The target was a phage tail assembly protein, or possibly one domain of it. Its site combined a stretch of strand and loop near the N terminus with a helix and loop region further along the chain.

Target sequence: MNTGERIKLNFPIEYDGVPIADIALRRPTVGDHLAVQKSAGTDAEREIRLIANLAELPPAAIHQLDMKDYAQLQKVLGGFLQ

Starting antibody Fv: VH: QVQLQESGPGLVKPSETLSLTCTVSGFSLRSYILHWVRQAPGKGLEWLGVIASGGNTVYNTPFTSRLTISVDTSKNQFSLKLSSVTAADTAVYYCARSNDGAFDHWGQGTLVTVSS VL: EIVLTQSPDFQSVTPKEKVTITCRASQSVSSRLHWYQQKPDQSPKLLIKHASTLASGIPSRFSGSGSGTDFTLTINSLEAEDAATYYCQQNKNNPWTFGQGTKLEIK

In silico complex, binder last:
């Protein structure tokens, strides 16, 4: 089981009637990376799909995040590679 | 292939608790948004509430004191309990999955009759 | 709570006619309005999402339009299989609500 990080949102969101105040990201595998590499779109769109998969949320929920919170998810994702 | 199936007793006595189960398959149980919706015979649709992964719930206001929605991920099951039922709770009960605000998959529905 | 009011409540129509059903919201729902078809003894089926996007597998004779408070579902050239009750639904605010329904019958 992958150990991950839990990120408290500065700007909580509501997706499909449910409030989301934090996001848990699991550690990515090579398989996670490969799954999104095949998808169409920009590098930004592929990153959103990767984060959505790791957070176990639909990409549409990730689209609702404030950029400050998204930047924190990017930082956590990068930190997994250290 | 996404599938949802409601099950439970078809007859419940007044003042007792209505208990239903929705068995789900064909999508990730780690990221789900599932709702209960009911429809009294010959009437329209009524939203009861929603549960997300992580266990967060929201209930329609008239039901907040009587309704419990829960999930058991080990059994691929979602549950509804409605306490202190009356004849007004007689309805077909549906479980449904939402995707960006729309109900894209519905169970077949199960009729629950509240009668002595 | 956002109330959705559909019109008409009931309509008897001839095959191949154009049918228009309206849904009015008590306050703006922007484009967060969806349409469902329900045939007798069946569960609802998603037709239109986000006011105007046709759901997967739905025939092109169905279309939706509107935003804010006034929305329309259109069936171009009605088929006999379209006899059903139609509902609008909003997800702008909790609680999520449905219109009262519009029943279509074939003459």
């Amino acid at each position: 089981m992958n150990t991950g990080e839990r990120i408290k949102l500065n700007f909580p969101i509501e997706y499909d009637g449910v409030p989301i105040a934090d996001i848990a990201l699991r550690r990515p595998t090579v398989g996670d990376h490969l799954a999104v590499q095949k998808s169409a779109g920009t590098d930004a769109e592929r990153e959103i799909r990767l984060i959505a998969n790791l957070a176990e949320l639909p990409p549409a929920a990730i689209h609702q995040l404030d950029m400050k919170d998204y930047a924190q998810l990017q930082k956590v994702l990068g930190g997994f590679l250290q | 292939q996404v599938q949802l199936q409601e099950s439970g007793p078809g007859l419940v006595k007044p003042s007792e608790t209505l208990s239903l189960t929705c068995t789900v398959s064909g999508f990730s149980l780690r990221s789900y948004i599932l709702h209960w919706v009911r429809q009294a015979p010959g009437k329209g649709l009524e939203w009861l509430g929603v549960i997300a992964s992580g266990g967060n719930t929201v209930y329609n206001t008239p039901f907040t004191s009587r309704l419990t929605i829960s999930v058991d991920t080990s059994k691929n099951q979602f549950s509804l309990k409605l306490s202190s039922v009356t004849a007004a709770d007689t309805a077909v009960y549906y479980c449904a999955r939402s995707n960006d605000g729309a109900f894209d998959h519905w169970g077949q529905g199960t009729l629950v009759t509240v009668s002595s | 709570e956002i109330v959705l009011t559909q019109s008409p409540d009931f309509q008897s129509v001839t095959p191949k006619e154009k049918v228009t059903i309206t849904c009015r919201a008590s306050q703006s729902v922007s484009s967060r309005l969806h349409w469902y078809q329900q045939k007798p003894d069946q569960s609802p089926k998603l037709l239109i999402k986000h006011a105007s996007t046709l759901a997967s597998g739905i025939p092109s004779r169905f279309s939706g339009s509107g935003s804010g408070t006034d929305f329309t579902l259109t069936i171009n050239s009605l088929e006999a299989e379209d006899a059903a009750t139609y509902y609008c639904q909003q997800n702008k605010n909790n609680p999520w609500t449905f219109g009262q329904g519009t029943k279509l019958e074939i003459k």

Antibody residues are prefixed H: (heavy) or L: (light) and numbered sequentially along each chain, while target residues have no prefix. One part of the site centred on Tyr15, Asp16, Gly17, Val18 and Pro19, and the other on Glu56, Leu57 and Pro58. All structures and all verdicts on binding came from computation, and none from experiment. Each step applied one or two replacements to the incumbent, the best design up to that point, and was compared with it.

Step 1 combined H:Ser98Ala and H:Asp100Gly in CDR-H3. The serine had hydrogen-bonded to Asp16, and the aspartate had bonded through its backbone to Tyr15 and Asp16 while holding a like charge near the latter. The variant ranked lower and could not be placed reliably on the target. Loss of the serine hydroxyl or a more flexible loop could have been responsible.

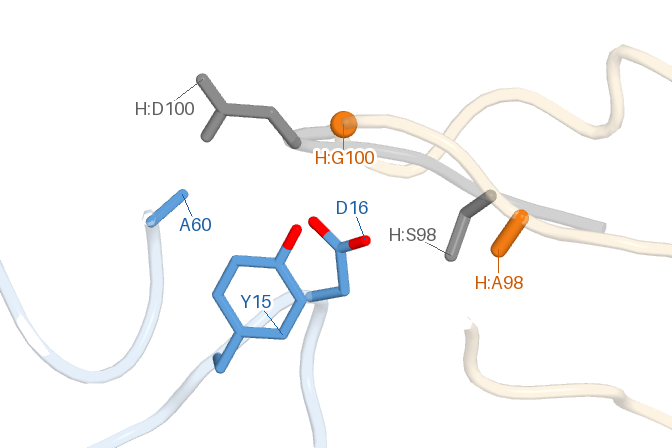
H:Ser98Ala and H:Asp100Gly near Tyr15, Asp16 and Ala60, with old side chains in gray, new ones in orange and target residues in blue. Dashes in these pictures mark polar contacts in a single prediction; only those that persist from model to model count as bonds in the text.

Step 2 made H:Ala52Asp and H:Val58Ile in CDR-H2, where the alanine had rested against Val18 and the valine against Pro19. The predicted effect was negative. No dependable binding geometry emerged. A carboxylate beside the nonpolar Val18 was a plausible cause, although the isoleucine could not be excluded.

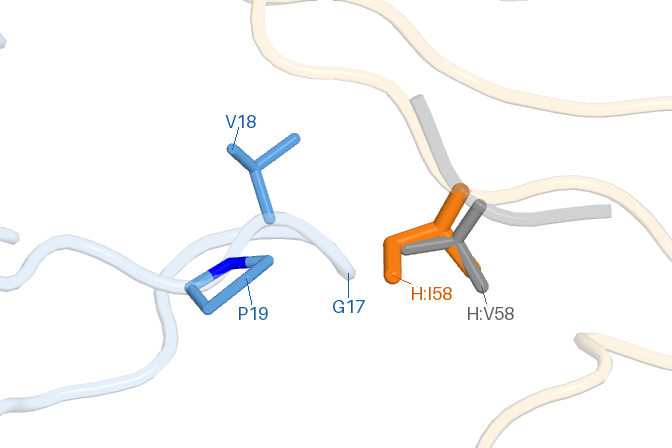
H:Val58Ile beside Gly17, Val18 and Pro19.

In step 3, H:Ala52Gly removed the methyl group that had met Val18. This was predicted to be beneficial, and the variant became the incumbent. The glycine only grazed Val18, while H:Asp100 gained contact with Ala60, suggesting that the extra room let the antibody settle differently.

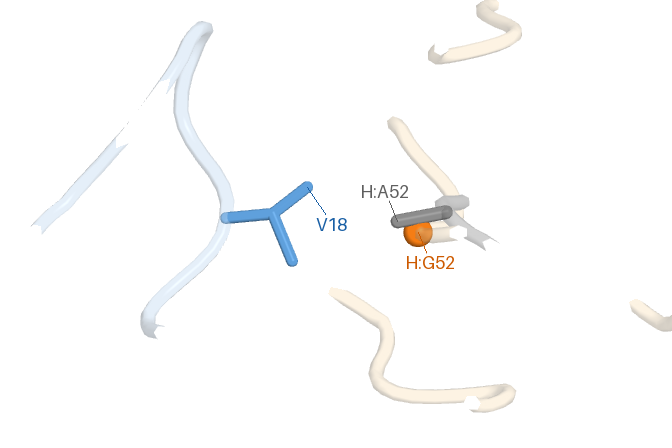
H:Ala52Gly next to Val18.

Step 4 paired H:Ser31Thr with H:Gly52Glu. The CDR-H1 serine had made light contact with Glu56 and Pro58, as had the glycine with Val18. The pair ranked far lower, and its placement was uncertain. As in step 2, an acidic side chain may have fitted poorly beside Val18, but neither step tested this alone.

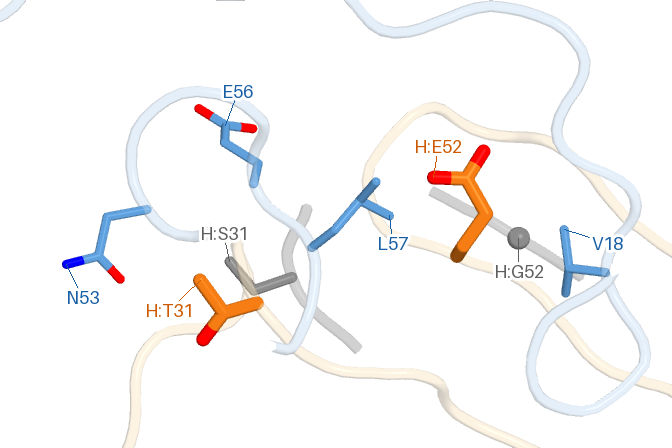
H:Ser31Thr and H:Gly52Glu with Val18, Asn53, Glu56 and Leu57.

Step 5 changed the same two lightly engaged residues through H:Ser31Leu and H:Gly52Ala. The predicted effect was positive, and both replacements were carried forward. The leucine brushed the target's Ala52, Asn53, Glu56, Leu57 and Pro58, and the restored alanine again lay against Val18. H:Ile33 gained contact with Pro58 and H:Val58 with Pro19, whereas H:Asp100 left Ala60. Since alanine had ranked below glycine in step 3, the longer nonpolar reach of leucine was the likelier source of the gain, though the two may have acted together.

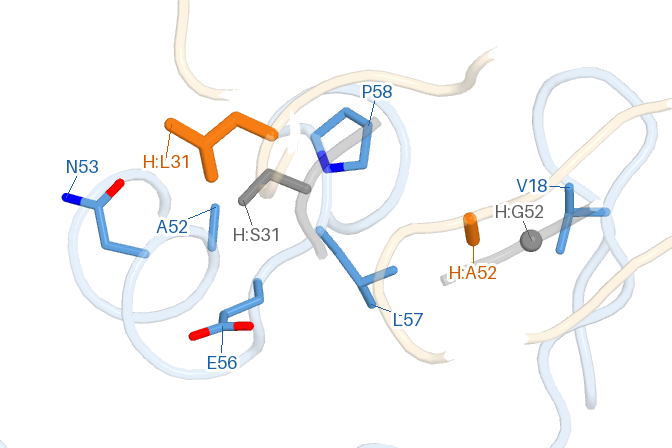
H:Ser31Leu and H:Gly52Ala with target residues Val18, Ala52, Asn53 and Glu56 to Pro58.

Step 6 introduced H:Ile51Thr and H:Val58Lys. The isoleucine had scarcely reached Val18, and the valine had leaned on Pro19. This variant ranked higher and replaced the incumbent. The threonine remained marginal to Val18, the lysine skimmed Gly17 and Pro19, and H:Val50 gained contact with Gly17. A small adjustment of CDR-H2 may have helped, but neither replacement could be credited separately.

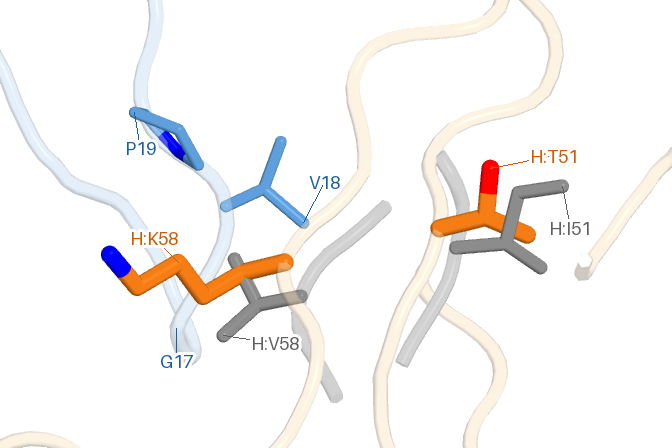
H:Ile51Thr and H:Val58Lys near Gly17, Val18 and Pro19.

Step 7, H:Asn99Gly, altered a CDR-H3 residue with only glancing contacts to Tyr15 and Asp16. It was predicted to be strongly deleterious. The glycine still grazed Asp16, and the charge of H:Asp100 no longer lay close to that residue. These contacts did not explain the decline. The asparagine may have supported the shape of the loop.

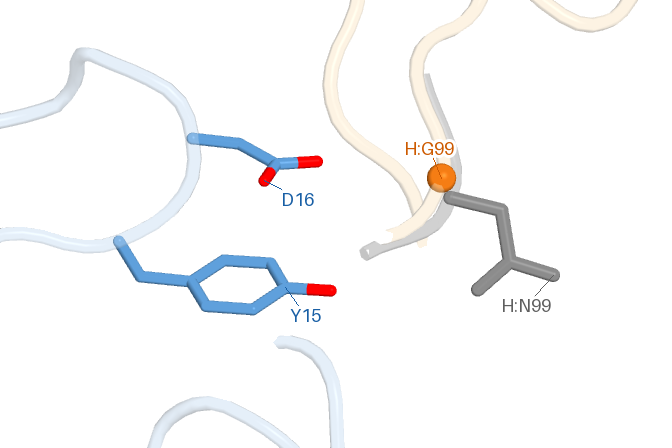
H:Asn99Gly beside Tyr15 and Asp16.

Step 8 tested H:Asp100Tyr, replacing the residue whose backbone bonded to Tyr15 and Asp16 and whose charge sat near Asp16. The variant ranked lower. The tyrosine nevertheless kept the backbone bonds and lay against Tyr15 and Ala60, and H:Ser98 pressed closer to Asp16. Removing an apparent repulsion and adding contact was therefore not enough, for reasons the contacts did not reveal.

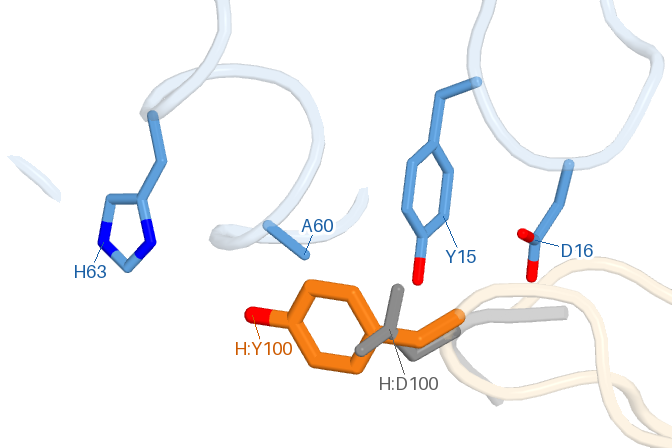
H:Asp100Tyr with Tyr15, Asp16, Ala60 and His63.

Step 9 brought together H:Arg30Tyr and H:Ser53Tyr. The arginine had lain along Glu56 and formed a salt bridge with it, while the serine had just reached the same residue. The predicted effect was strongly negative, with no trustworthy arrangement of the complex. Loss of the charge pair and crowding by two aromatic rings were both possible causes.

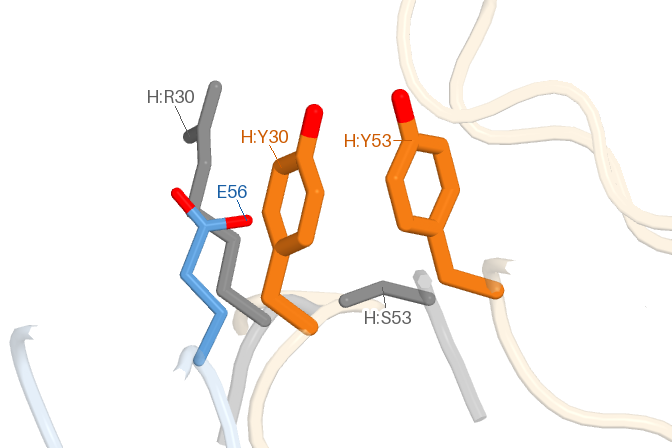
H:Arg30Tyr and H:Ser53Tyr around Glu56.

Step 10 comprised H:Leu31Thr and H:Asp100Ser. The leucine had loosely touched the target's Ala52, Asn53, Leu57 and Pro58, and the aspartate had made its backbone bonds to Tyr15 and Asp16. Together the replacements were predicted to be deleterious. The serine preserved those bonds, the threonine met Leu57, H:Arg30 gained a backbone bond to Leu57, and H:Ser98 drew against Asp16. Nothing in these contacts accounted for the result, although it agreed with steps 1 and 8 in suggesting a preference for H:Asp100.

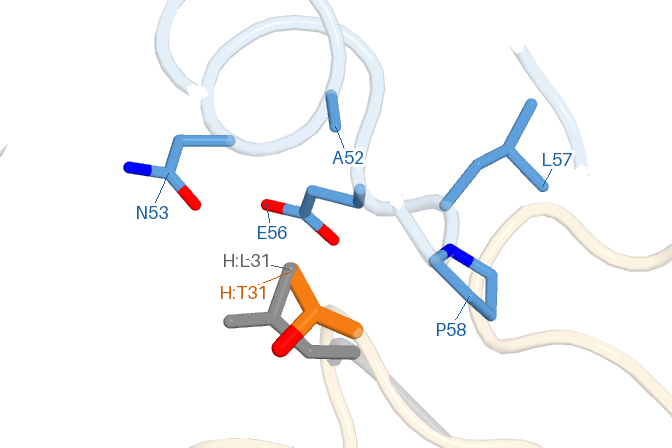
H:Leu31Thr with target residues Ala52, Asn53 and Glu56 to Pro58.

In step 11, H:Asn56Leu replaced an asparagine that had rested on Val18 and hydrogen-bonded to the backbone of Pro19. It ranked far below the incumbent. The leucine contacted Pro19 but kept neither earlier interaction. Because the two side chains are similar in size, the missing polar amide was the likely reason.

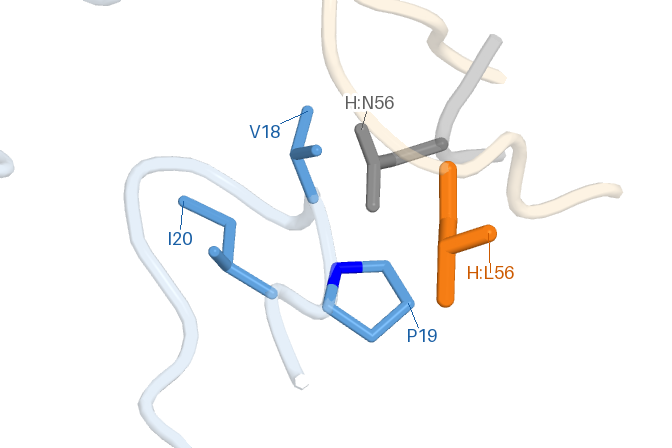
H:Asn56Leu beside Val18, Pro19 and Ile20.

Step 12, H:Val50Ile, added one carbon to a side chain seated against Gly17 and Val18. A large negative effect was predicted. The isoleucine kept both contacts and H:Leu31 gained one with Glu56, but H:Ile33 lost Pro58. In CDR-L3, L:Asn94 lost its hydrogen bond to the Gly17 backbone and L:Trp96 its contact with Gly17. The extra bulk probably pushed the target loop away from the light chain.

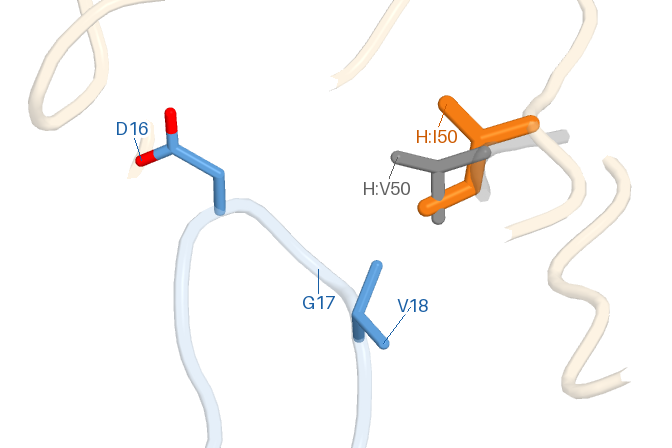
H:Val50Ile with Asp16, Gly17 and Val18.

Step 13 combined H:Arg30Glu, at the salt bridge to Glu56, with H:Val50Tyr, at the contact with Gly17 and Val18. The combination was predicted to be strongly deleterious and gave no convincing complex. Glutamate would be expected to repel Glu56, and tyrosine to overfill a space that seemed tight even for isoleucine.

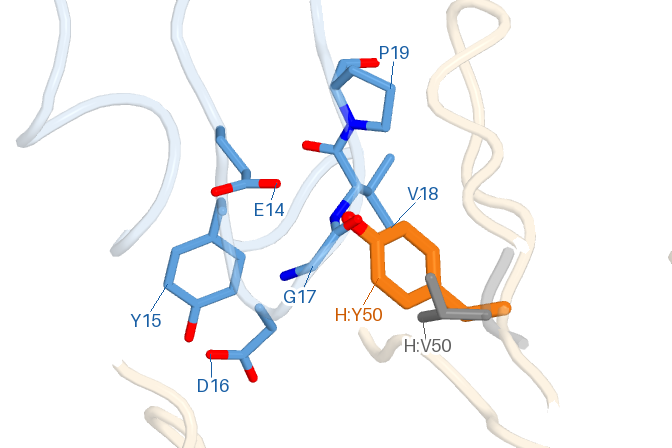
H:Val50Tyr, with the variant laid onto the earlier design's pose, beside Glu14 to Pro19.

Step 14 made H:Ile33Gln in CDR-H1, where the isoleucine had nestled among Tyr15, Asp16, Val18 and Pro58. The variant ranked far lower, and its position on the target was unresolved. A flexible, polar side chain was probably a poor substitute for a hydrophobic one that joined both parts of the site.

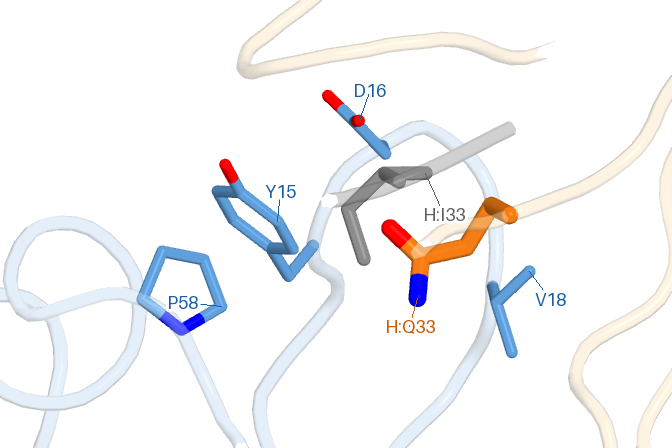
H:Ile33Gln among Tyr15, Asp16, Val18 and Pro58.

Step 15 paired H:Leu31Tyr with H:Asn56Tyr. The leucine had skirted the helix and loop region, and the asparagine had engaged Val18 and the Pro19 backbone. Here the predicted effect was strongly negative. H:Tyr31 reached Pro59, H:Tyr56 covered Val18, Ile20 and Leu57, H:Ser53 met Glu56, and H:Lys58 met Pro19. However, the asparagine's hydrogen bond disappeared, as did the contact and salt bridge between H:Arg30 and Glu56 and the backbone bond from H:Asp100 to Tyr15. The added surface apparently could not offset these polar losses.

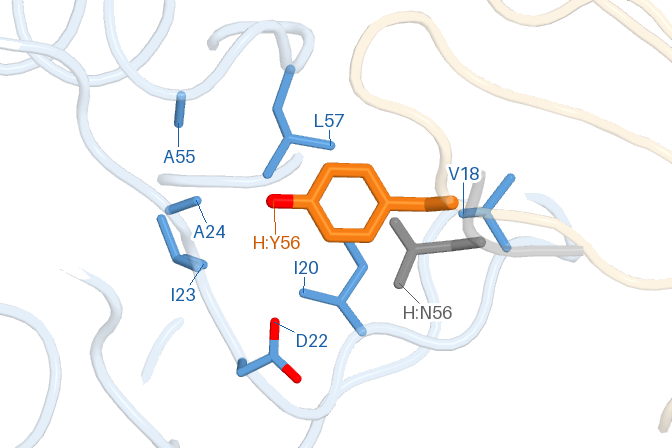
H:Asn56Tyr with surrounding residues including Val18, Ile20, Asp22 and Leu57.

Step 16, H:Thr51Arg, changed a residue in only faint contact with Val18. It was predicted to be beneficial and was retained. The arginine itself had no persistent contact with the target. H:Arg30 gained a backbone-to-backbone bond with Leu57 and approached the like charge of Arg26, H:Leu31 settled on the target's Ala52, and H:Asp100 lost its bond to Tyr15. The benefit was presumably indirect, perhaps through repositioning of CDR-H1.

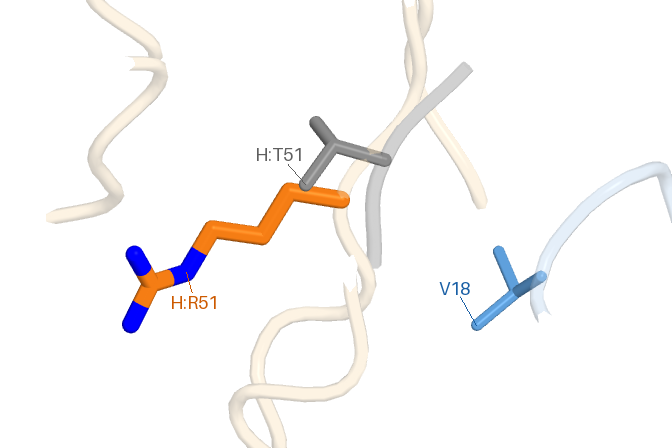
H:Thr51Arg shown with Val18.

The step 16 variant was the best of the series and ranked far higher than the start, with a confidently modelled interface. It differed from the start by H:Ser31Leu, H:Ile51Arg and H:Val58Lys.

Final design: VH: QVQLQESGPGLVKPSETLSLTCTVSGFSLRLYILHWVRQAPGKGLEWLGVRASGGNTKYNTPFTSRLTISVDTSKNQFSLKLSSVTAADTAVYYCARSNDGAFDHWGQGTLVTVSS VL: EIVLTQSPDFQSVTPKEKVTITCRASQSVSSRLHWYQQKPDQSPKLLIKHASTLASGIPSRFSGSGSGTDFTLTINSLEAEDAATYYCQQNKNNPWTFGQGTKLEIK

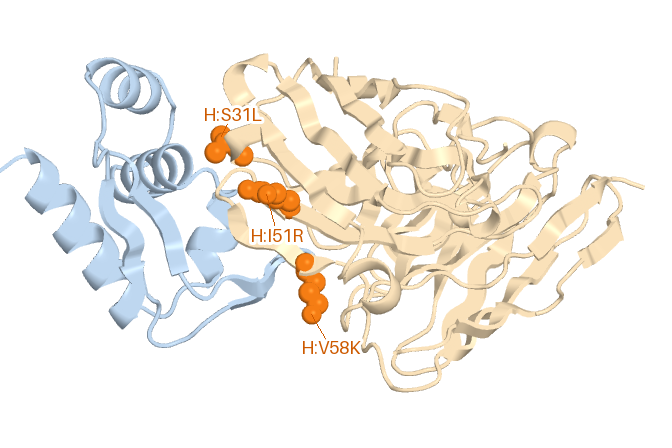
The final complex, with the target in pale blue, the antibody in pale orange and side chains that differ from the start as orange spheres.

Overall, the predictions favored a binder that surrounded Asp16 with hydrogen bonds, supplied by H:Ser98 and the backbones of H:Asp100 and H:Gly101, while L:Asn94 and L:Trp96 held Gly17. They favored closely fitted nonpolar side chains around Val18, namely H:Ile33, which also reached Pro58, and H:Val50, where even one more carbon was costly. On either side they favored a positive charge, H:Arg30, opposite Glu56, and a small amide, H:Asn56, able to bond to the target backbone (at Pro19 initially and Asp22 finally). H:Leu31 and H:Lys58 belonged to the best design but were never tested singly, whereas H:Arg51 helped without steady contact.

The predictions disfavored glycine in place of H:Asn99, glutamine in place of H:Ile33 and nonpolar or aromatic bulk in place of H:Asn56. Paired replacements also argued against an acidic residue in place of the small H:Ala52. Every variant lacking H:Asp100 ranked lower despite that residue's proximity to Asp16, so neither relieving a like charge nor adding contact surface was by itself a reliable route to better predicted binding.